Designing a minibinder against Trypanosoma acylphosphatase

The target is acylphosphatase from Trypanosoma.

Target sequence: MSQQGSEETRTSSSALQKKSNMIVRCHAFVRGRVQGVFYRKYAHKTAEELGLRGWVQNLPDGRVEWVAEGTRENIDSFVKWCHGGSPKARVEGVDVTTVAEGIKYSFERFEIRR

Starting binder sequence: MSRMERRRRELAAMLPEDYRDDFPGIPEEALEFMYEIIMGEGPISERKVREFKRRYPGYALPLEALIEARRRRQ

Here is the predicted structure of the unmutated complex.
Amino acid sequence: MSQQGSEETRTSSSALQKKSNMIVRCHAFVRGRVQGVFYRKYAHKTAEELGLRGWVQNLPDGRVEWVAEGTRENIDSFVKWCHGGSPKARVEGVDVTTVAEGIKYSFERFEIRR
Amino acid sequence: MSRMERRRRELAAMLPEDYRDDFPGIPEEALEFMYEIIMGEGPISERKVREFKRRYPGYALPLEALIEARRRRQ
């Protein structure tokens, strides 16, 4: 019973599932009181839990910059987390600048950059 | 140099470089407790670690890094 329903559902939505399962690369900037509060360390932990690859770094202007690669679903979860940030962060905004779809992974892991 | 500044430097020196930029943001009360936990004599007290995390959840990750760093000094 469930196998027949699952097969037909999968077939009818296969194009949408291909898009949802593809790997995307997202580039973003985090504004606020986000340095000096371990934002990068908590971002690293969260990205690893979501299976993301890429990097995060502090910028001289006080922002945090990151690149993350993963499924659309996991990228969306990470962006949502970024709006809250580490426990002591006060995030004023997350500015997503680019999203590249259908890419191959460029990174082996998620790293904190200096 | 003040006692707290010296202690902050001592703890920060135990950590990888990517922790150090954020270390000055730790309030003095939390820093004193970290110092007691990490630099005290004998084994690290698991009760004090739990109490620290309860009182200062925002600094749990740097505390865990210090615990790991101390273990490697053995």

Every structure and binding outcome described here is predicted by computation, and none has been measured.

Round 1 makes the edit G58L in a binder loop, where the glycine backbone hydrogen bonds to target Y42. The variant is expected to be a weaker binder and is dropped. It cannot be placed reliably on the target; leucine may be too bulky for this loop.

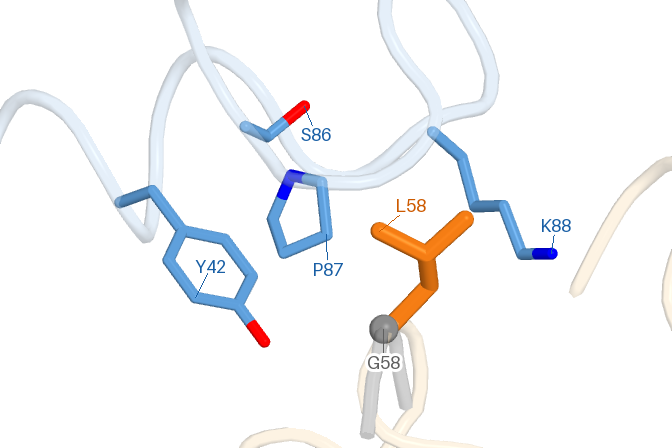
G58L near target Y42, P87 and K88, with the old residue in gray, the new side chain in orange and target residues in blue. The close-ups each come from a single predicted structure, whose polar contacts are dashed; the discussion ignores those that don't recur across predictions.

Round 2 tries D18S+Y59K+A60M. Binder D18, in helix 2, forms a salt bridge with target K41 and touches I112. Binder Y59 rests against target F38 and K88, while A60 grazes target Y42. The modelled interaction gets weaker, with no dependable bound arrangement. Losing the acid or the aromatic ring could matter, but their effects cannot be separated here.

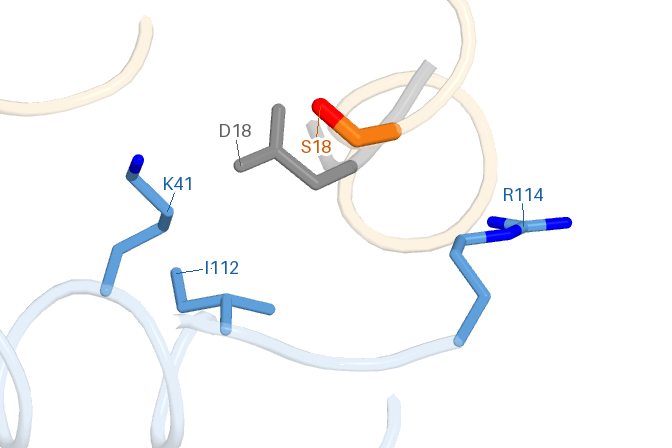
D18S overlaid on the earlier pose, beside target K41, I112 and R114.

Round 3 returns to the starting design with I26L, changing a loop residue that lies against target F38. The edit is expected to reduce affinity. The new contacts are uncertain, but since leucine and isoleucine are the same size, shape probably matters.

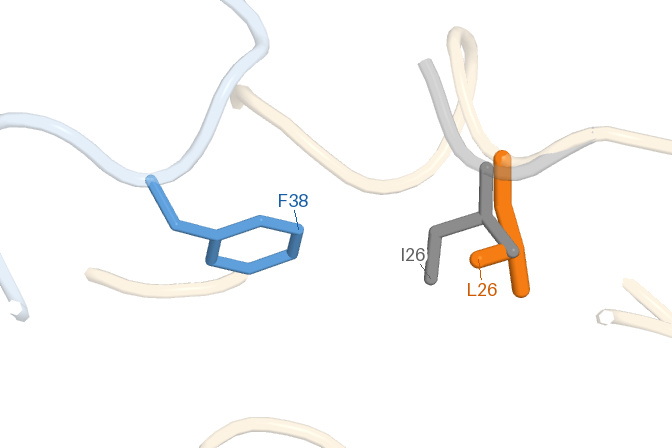
I26L overlaid on the earlier pose, beside target F38.

In round 4, Y59Q replaces the loop tyrosine that contacts target F38 and K88. A weaker binder is expected, and its placement is unclear. Glutamine probably cannot supply the broad surface that a ring offers to phenylalanine and to the hydrocarbon stem of lysine.

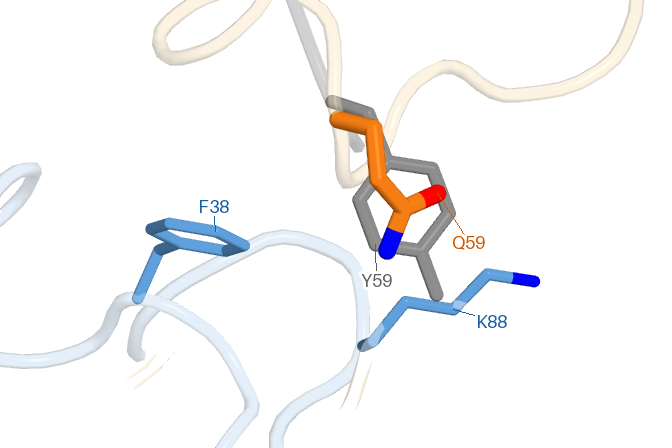
Y59Q with target F38 and K88.

Round 5 tests G58I, again at the glycine whose backbone bonds to target Y42. The modelled interaction weakens. As with leucine, no reliable pose emerges, suggesting that a large side chain crowds the site or strains the loop.

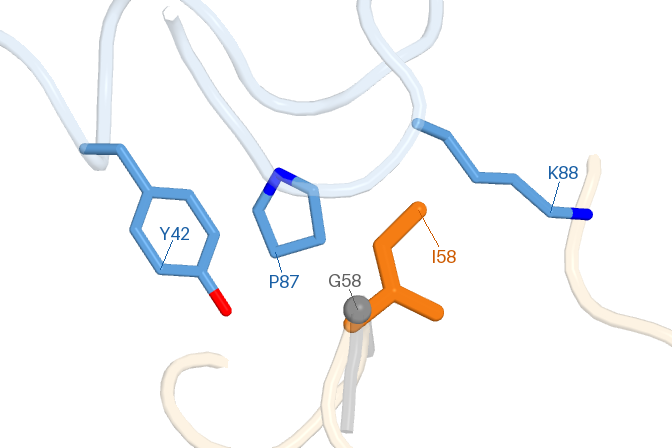
G58I with target Y42, P87 and K88.

Round 6 uses D18E to lengthen the acid that meets target K41 and I112. Predicted affinity is about unchanged, so the starting design remains the best design so far. Glutamate preserves both contacts, which may explain the tolerance, although binder E17 loses its salt bridge to target R114 and binder D22 its hydrogen bond to the target F38 backbone.

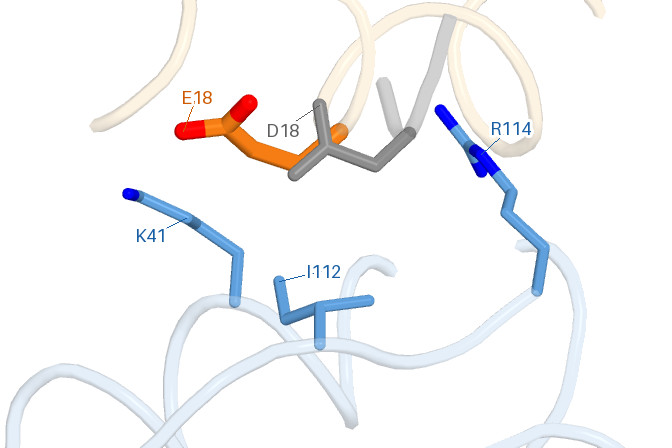
D18E with target K41, I112 and R114.

Round 7 makes I26A, shortening the side chain next to target F38. This is expected to reduce affinity. The binding geometry is unresolved, but a lone methyl group may be too short to reach the ring.

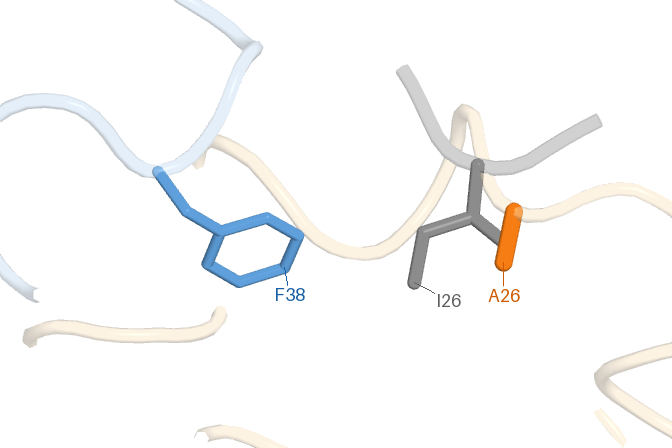
I26A with target F38.

Round 8 combines E17W+Y19I+D21E in helix 2. Binder E17 forms a salt bridge with target R114, Y19 leans on target F38 and K41, and D21 pairs with target R40 and R114. The modelled interaction gets weaker, and the variant has no trustworthy pose. Disturbed charge pairing and lost aromatic packing are both plausible causes, with no single edit isolated.

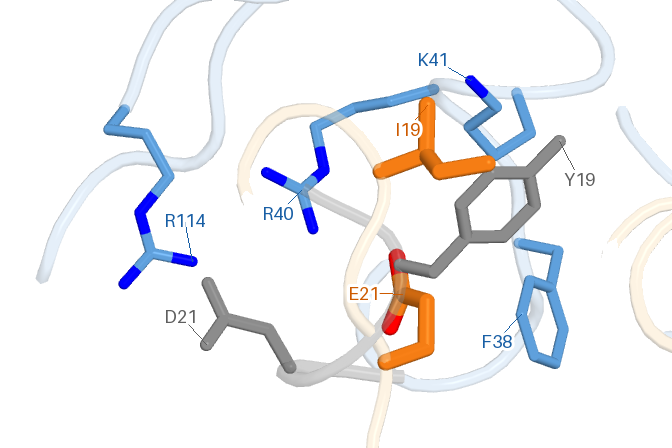
D21E and Y19I overlaid on the earlier pose, with target F38, R40, K41 and R114.

Round 9 tries E17Q+F23L+I26E. Binder E17 pairs with target R114, while F23 brushes target F38 and I26 sits against the same ring. The variant is expected to be a weaker binder. Its contacts cannot be assigned; placing a charge beside F38 may be costly, though the other edits could contribute.

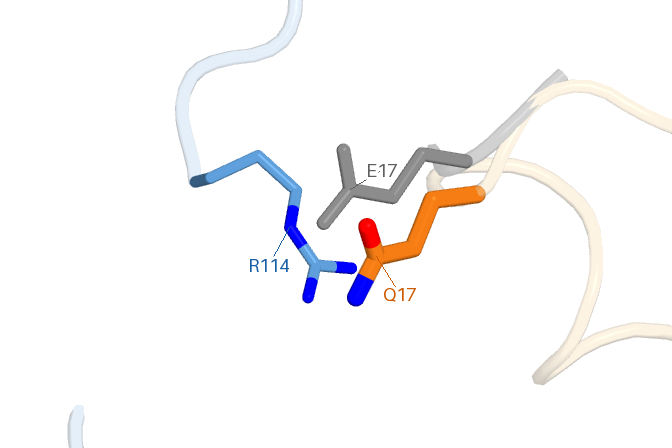
E17Q overlaid on the earlier pose, beside target R114.

Round 10 makes I26V, again at the isoleucine touching target F38. The edit is expected to enhance affinity, and this becomes the best design so far. Valine keeps the F38 contact. Unlike leucine and alanine, it shares isoleucine's branching next to the backbone, which may suit this loop, although the contacts do not explain its advantage over isoleucine.

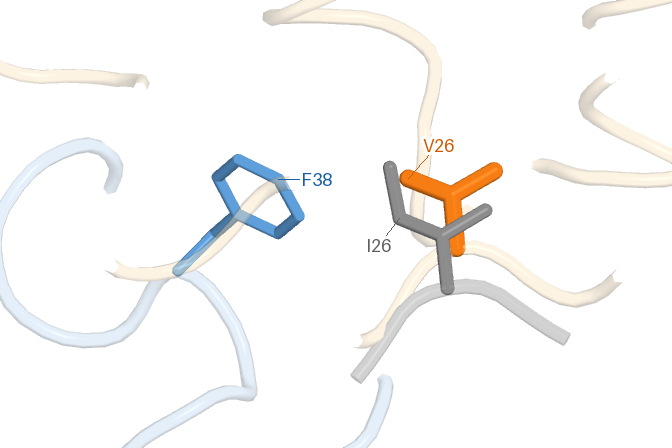
I26V with target F38.

Round 11 adds G58A to the V26 design, at the glycine that hydrogen bonds to target Y42. The modelled interaction holds about steady, and the edit is not kept. Alanine retains the backbone bond and adds contact with target P87 and K88. Perhaps the extra packing is offset by a cost to the loop's conformation.

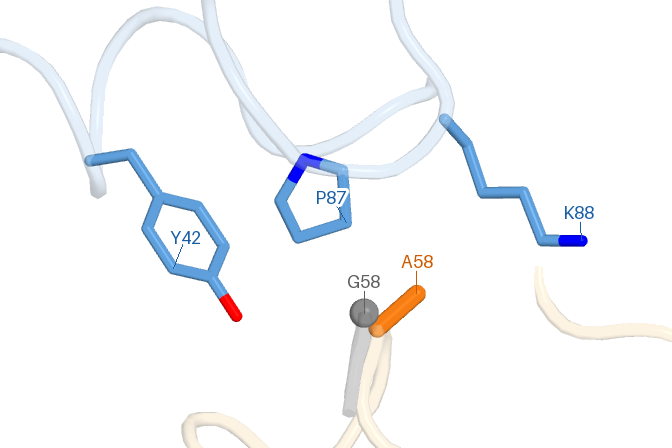
G58A with target Y42, P87 and K88.

Round 12 tests Y19D+G25Q+G40R. Binder Y19 touches target F38 and K41, G25 only skims target G36, and binder G40 has no consistent partner on the target. A stronger binder is expected, and all three edits are carried forward.

D19 still touches F38 and K41 and now forms a salt bridge with the lysine, while Q25 remains marginal and binder R40 finds no lasting contact. Elsewhere, binder L15 reaches target F38, and the backbones of binder D18 and D22 bond to target R40 and V37, respectively. Binder E17 loses a backbone bond and D21 a salt bridge to target R114, and D22 stops resting against target G36. The new charge pair is an attractive explanation, but the gain belongs to the set.

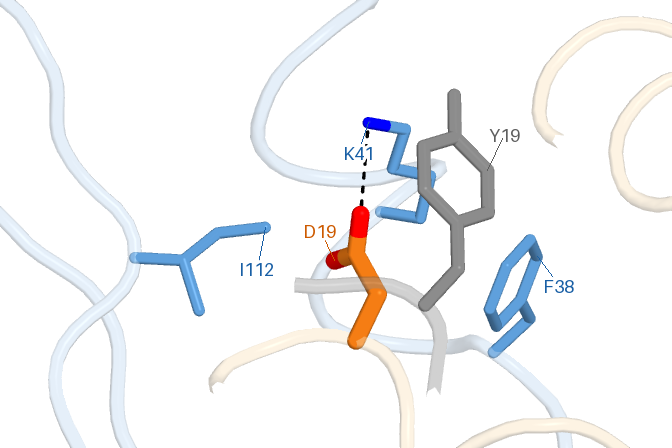
Y19D with target F38, K41 and I112.

Round 13 makes D22Y in helix 2. This aspartate hydrogen bonds to the target backbone at G36, F38 and Y39, forms a salt bridge with target R40, and also bonds to target N58. The modelled interaction becomes far weaker, leaving no credible pose. A small carboxylate can accept hydrogen bonds from a loop's backbone while pairing with arginine, and bulky, neutral tyrosine probably cannot fill that role.

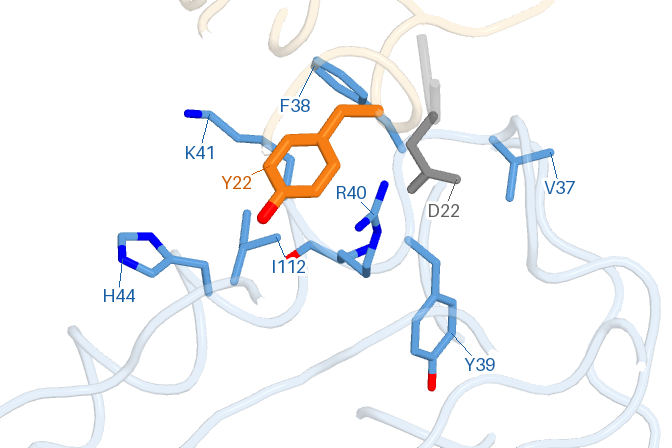
D22Y overlaid on the earlier pose, with target V37, F38, Y39 and R40 among its neighbours.

In round 14, P24E replaces a helix 2 proline that currently contacts target F38. The edit is expected to enhance affinity and joins the best design so far. E24 itself makes no persistent target contact. Binder D22 and Q25 now settle against target G36, and V26 against F38, while binder L15 and D19 leave F38 and D22 loses its backbone bond to target V37. Removing the rigid proline may let this segment seat itself more favorably.

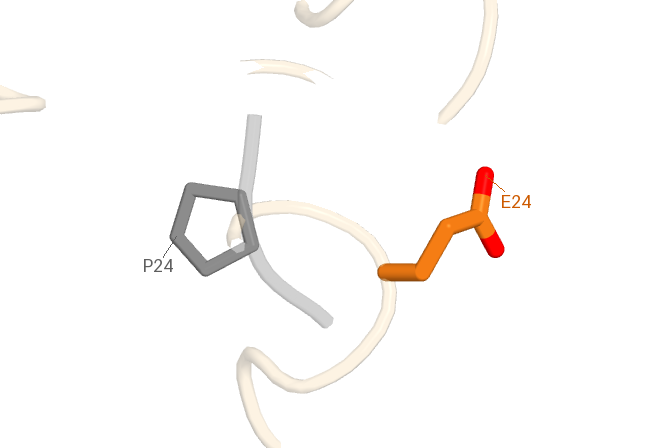
P24E with the old binder overlaid on the new pose and no target residue near enough to draw.

Round 15 applies G58A to this updated design, where the glycine backbone still bonds to target Y42. This time a much weaker binder is expected, so glycine stays. Alanine again keeps the bond and touches target P87 and K88. However, binder D22 loses a hydrogen bond to the target F38 backbone, L61 its backbone bond to target Y42, and P62 its contact with target K41. The rearranged interface may have less room for a methyl group, so an edit tolerated in one background need not be tolerated in another.

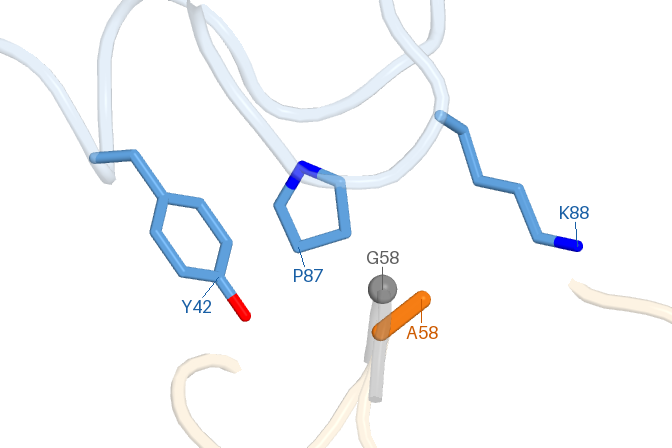
G58A in the updated design, with target Y42, P87 and K88.

Round 16 revisits D18E. Binder D18 now touches target I112 and bonds through its backbone to target R40. The modelled interaction gets stronger, and the edit is kept. E18 retains only the I112 contact, so the contacts do not explain the gain. Since the same edit was neutral in round 6, its effect appears to depend on the intervening changes.

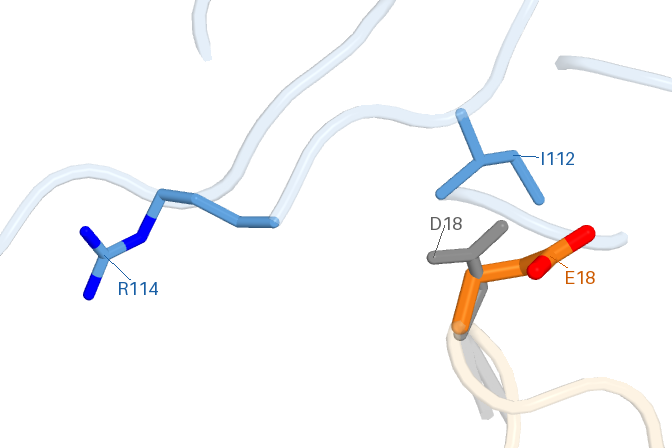
D18E with target I112 and R114.

Round 17 makes L61F in helix 5, where leucine nestles among target K41, Y42 and K45 and bonds to Y42 through its backbone. The edit is expected to reduce affinity sharply and is dropped. No convincing bound arrangement remains, possibly because the larger, flat ring cannot fit where leucine does.

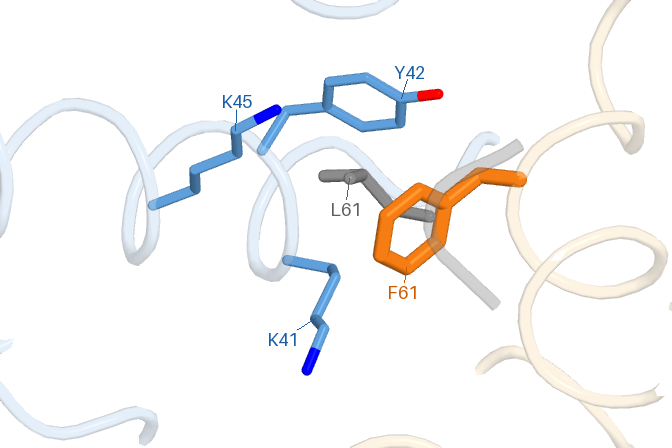
L61F with target K41, Y42 and K45.

Round 18 tries Q25R at the glutamine lying against target G36. Expected affinity stays about level, and glutamine is retained. Arginine makes the same contact, and its charge apparently finds no useful partner.

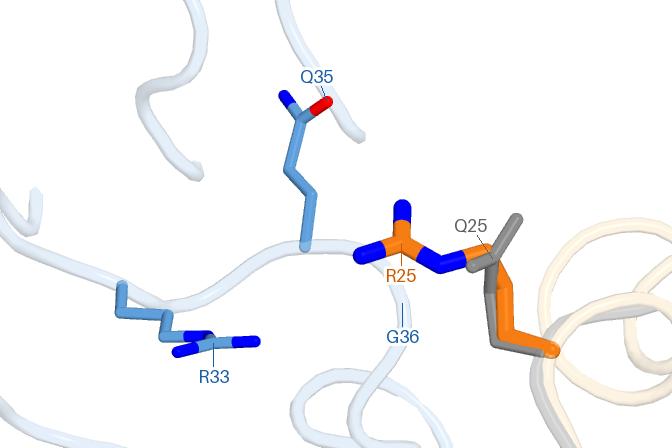
Q25R with target R33, Q35 and G36.

The best design overall comes from round 16 and carries D18E+Y19D+P24E+G25Q+I26V+G40R. It is expected to be a much stronger binder than the starting design, and its interface is predicted with confidence.

Final binder sequence: MSRMERRRRELAAMLPEEDRDDFEQVPEEALEFMYEIIMREGPISERKVREFKRRYPGYALPLEALIEARRRRQ

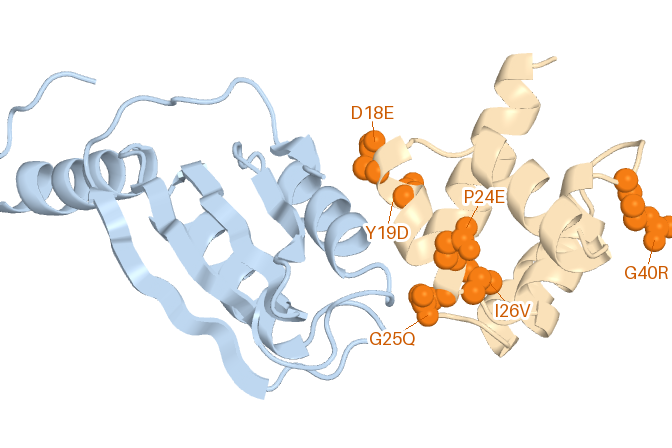
The whole final complex, with the target in pale blue, the binder in pale orange and side chains that differ from the start as orange spheres.

The predictions favor a binder that surrounds target F38 with nonpolar surface and offers acids to the nearby basic residues. Binder F23, V26, Y59 and P62 gather around F38, with valine preferred at 26 and tyrosine preferred to glutamine at 59. A short acid at binder position 22 engages the target backbone at G36 and F38 and pairs with target R40, while D19 pairs with target K41. Leucine at 61 fits against target K41, Y42 and K45, and the backbones of binder P57 and L61 bond to Y42. In this setting the models also favor glutamate at 18, beside target I112, and glutamate over proline at 24, while position 25 accepts glutamine or arginine against target G36.

The predictions argue against tyrosine at binder position 22, phenylalanine at 61, and leucine or alanine at 26. They favor keeping glycine at 58, where bulky residues weaken the modelled interaction and even alanine is neutral at best.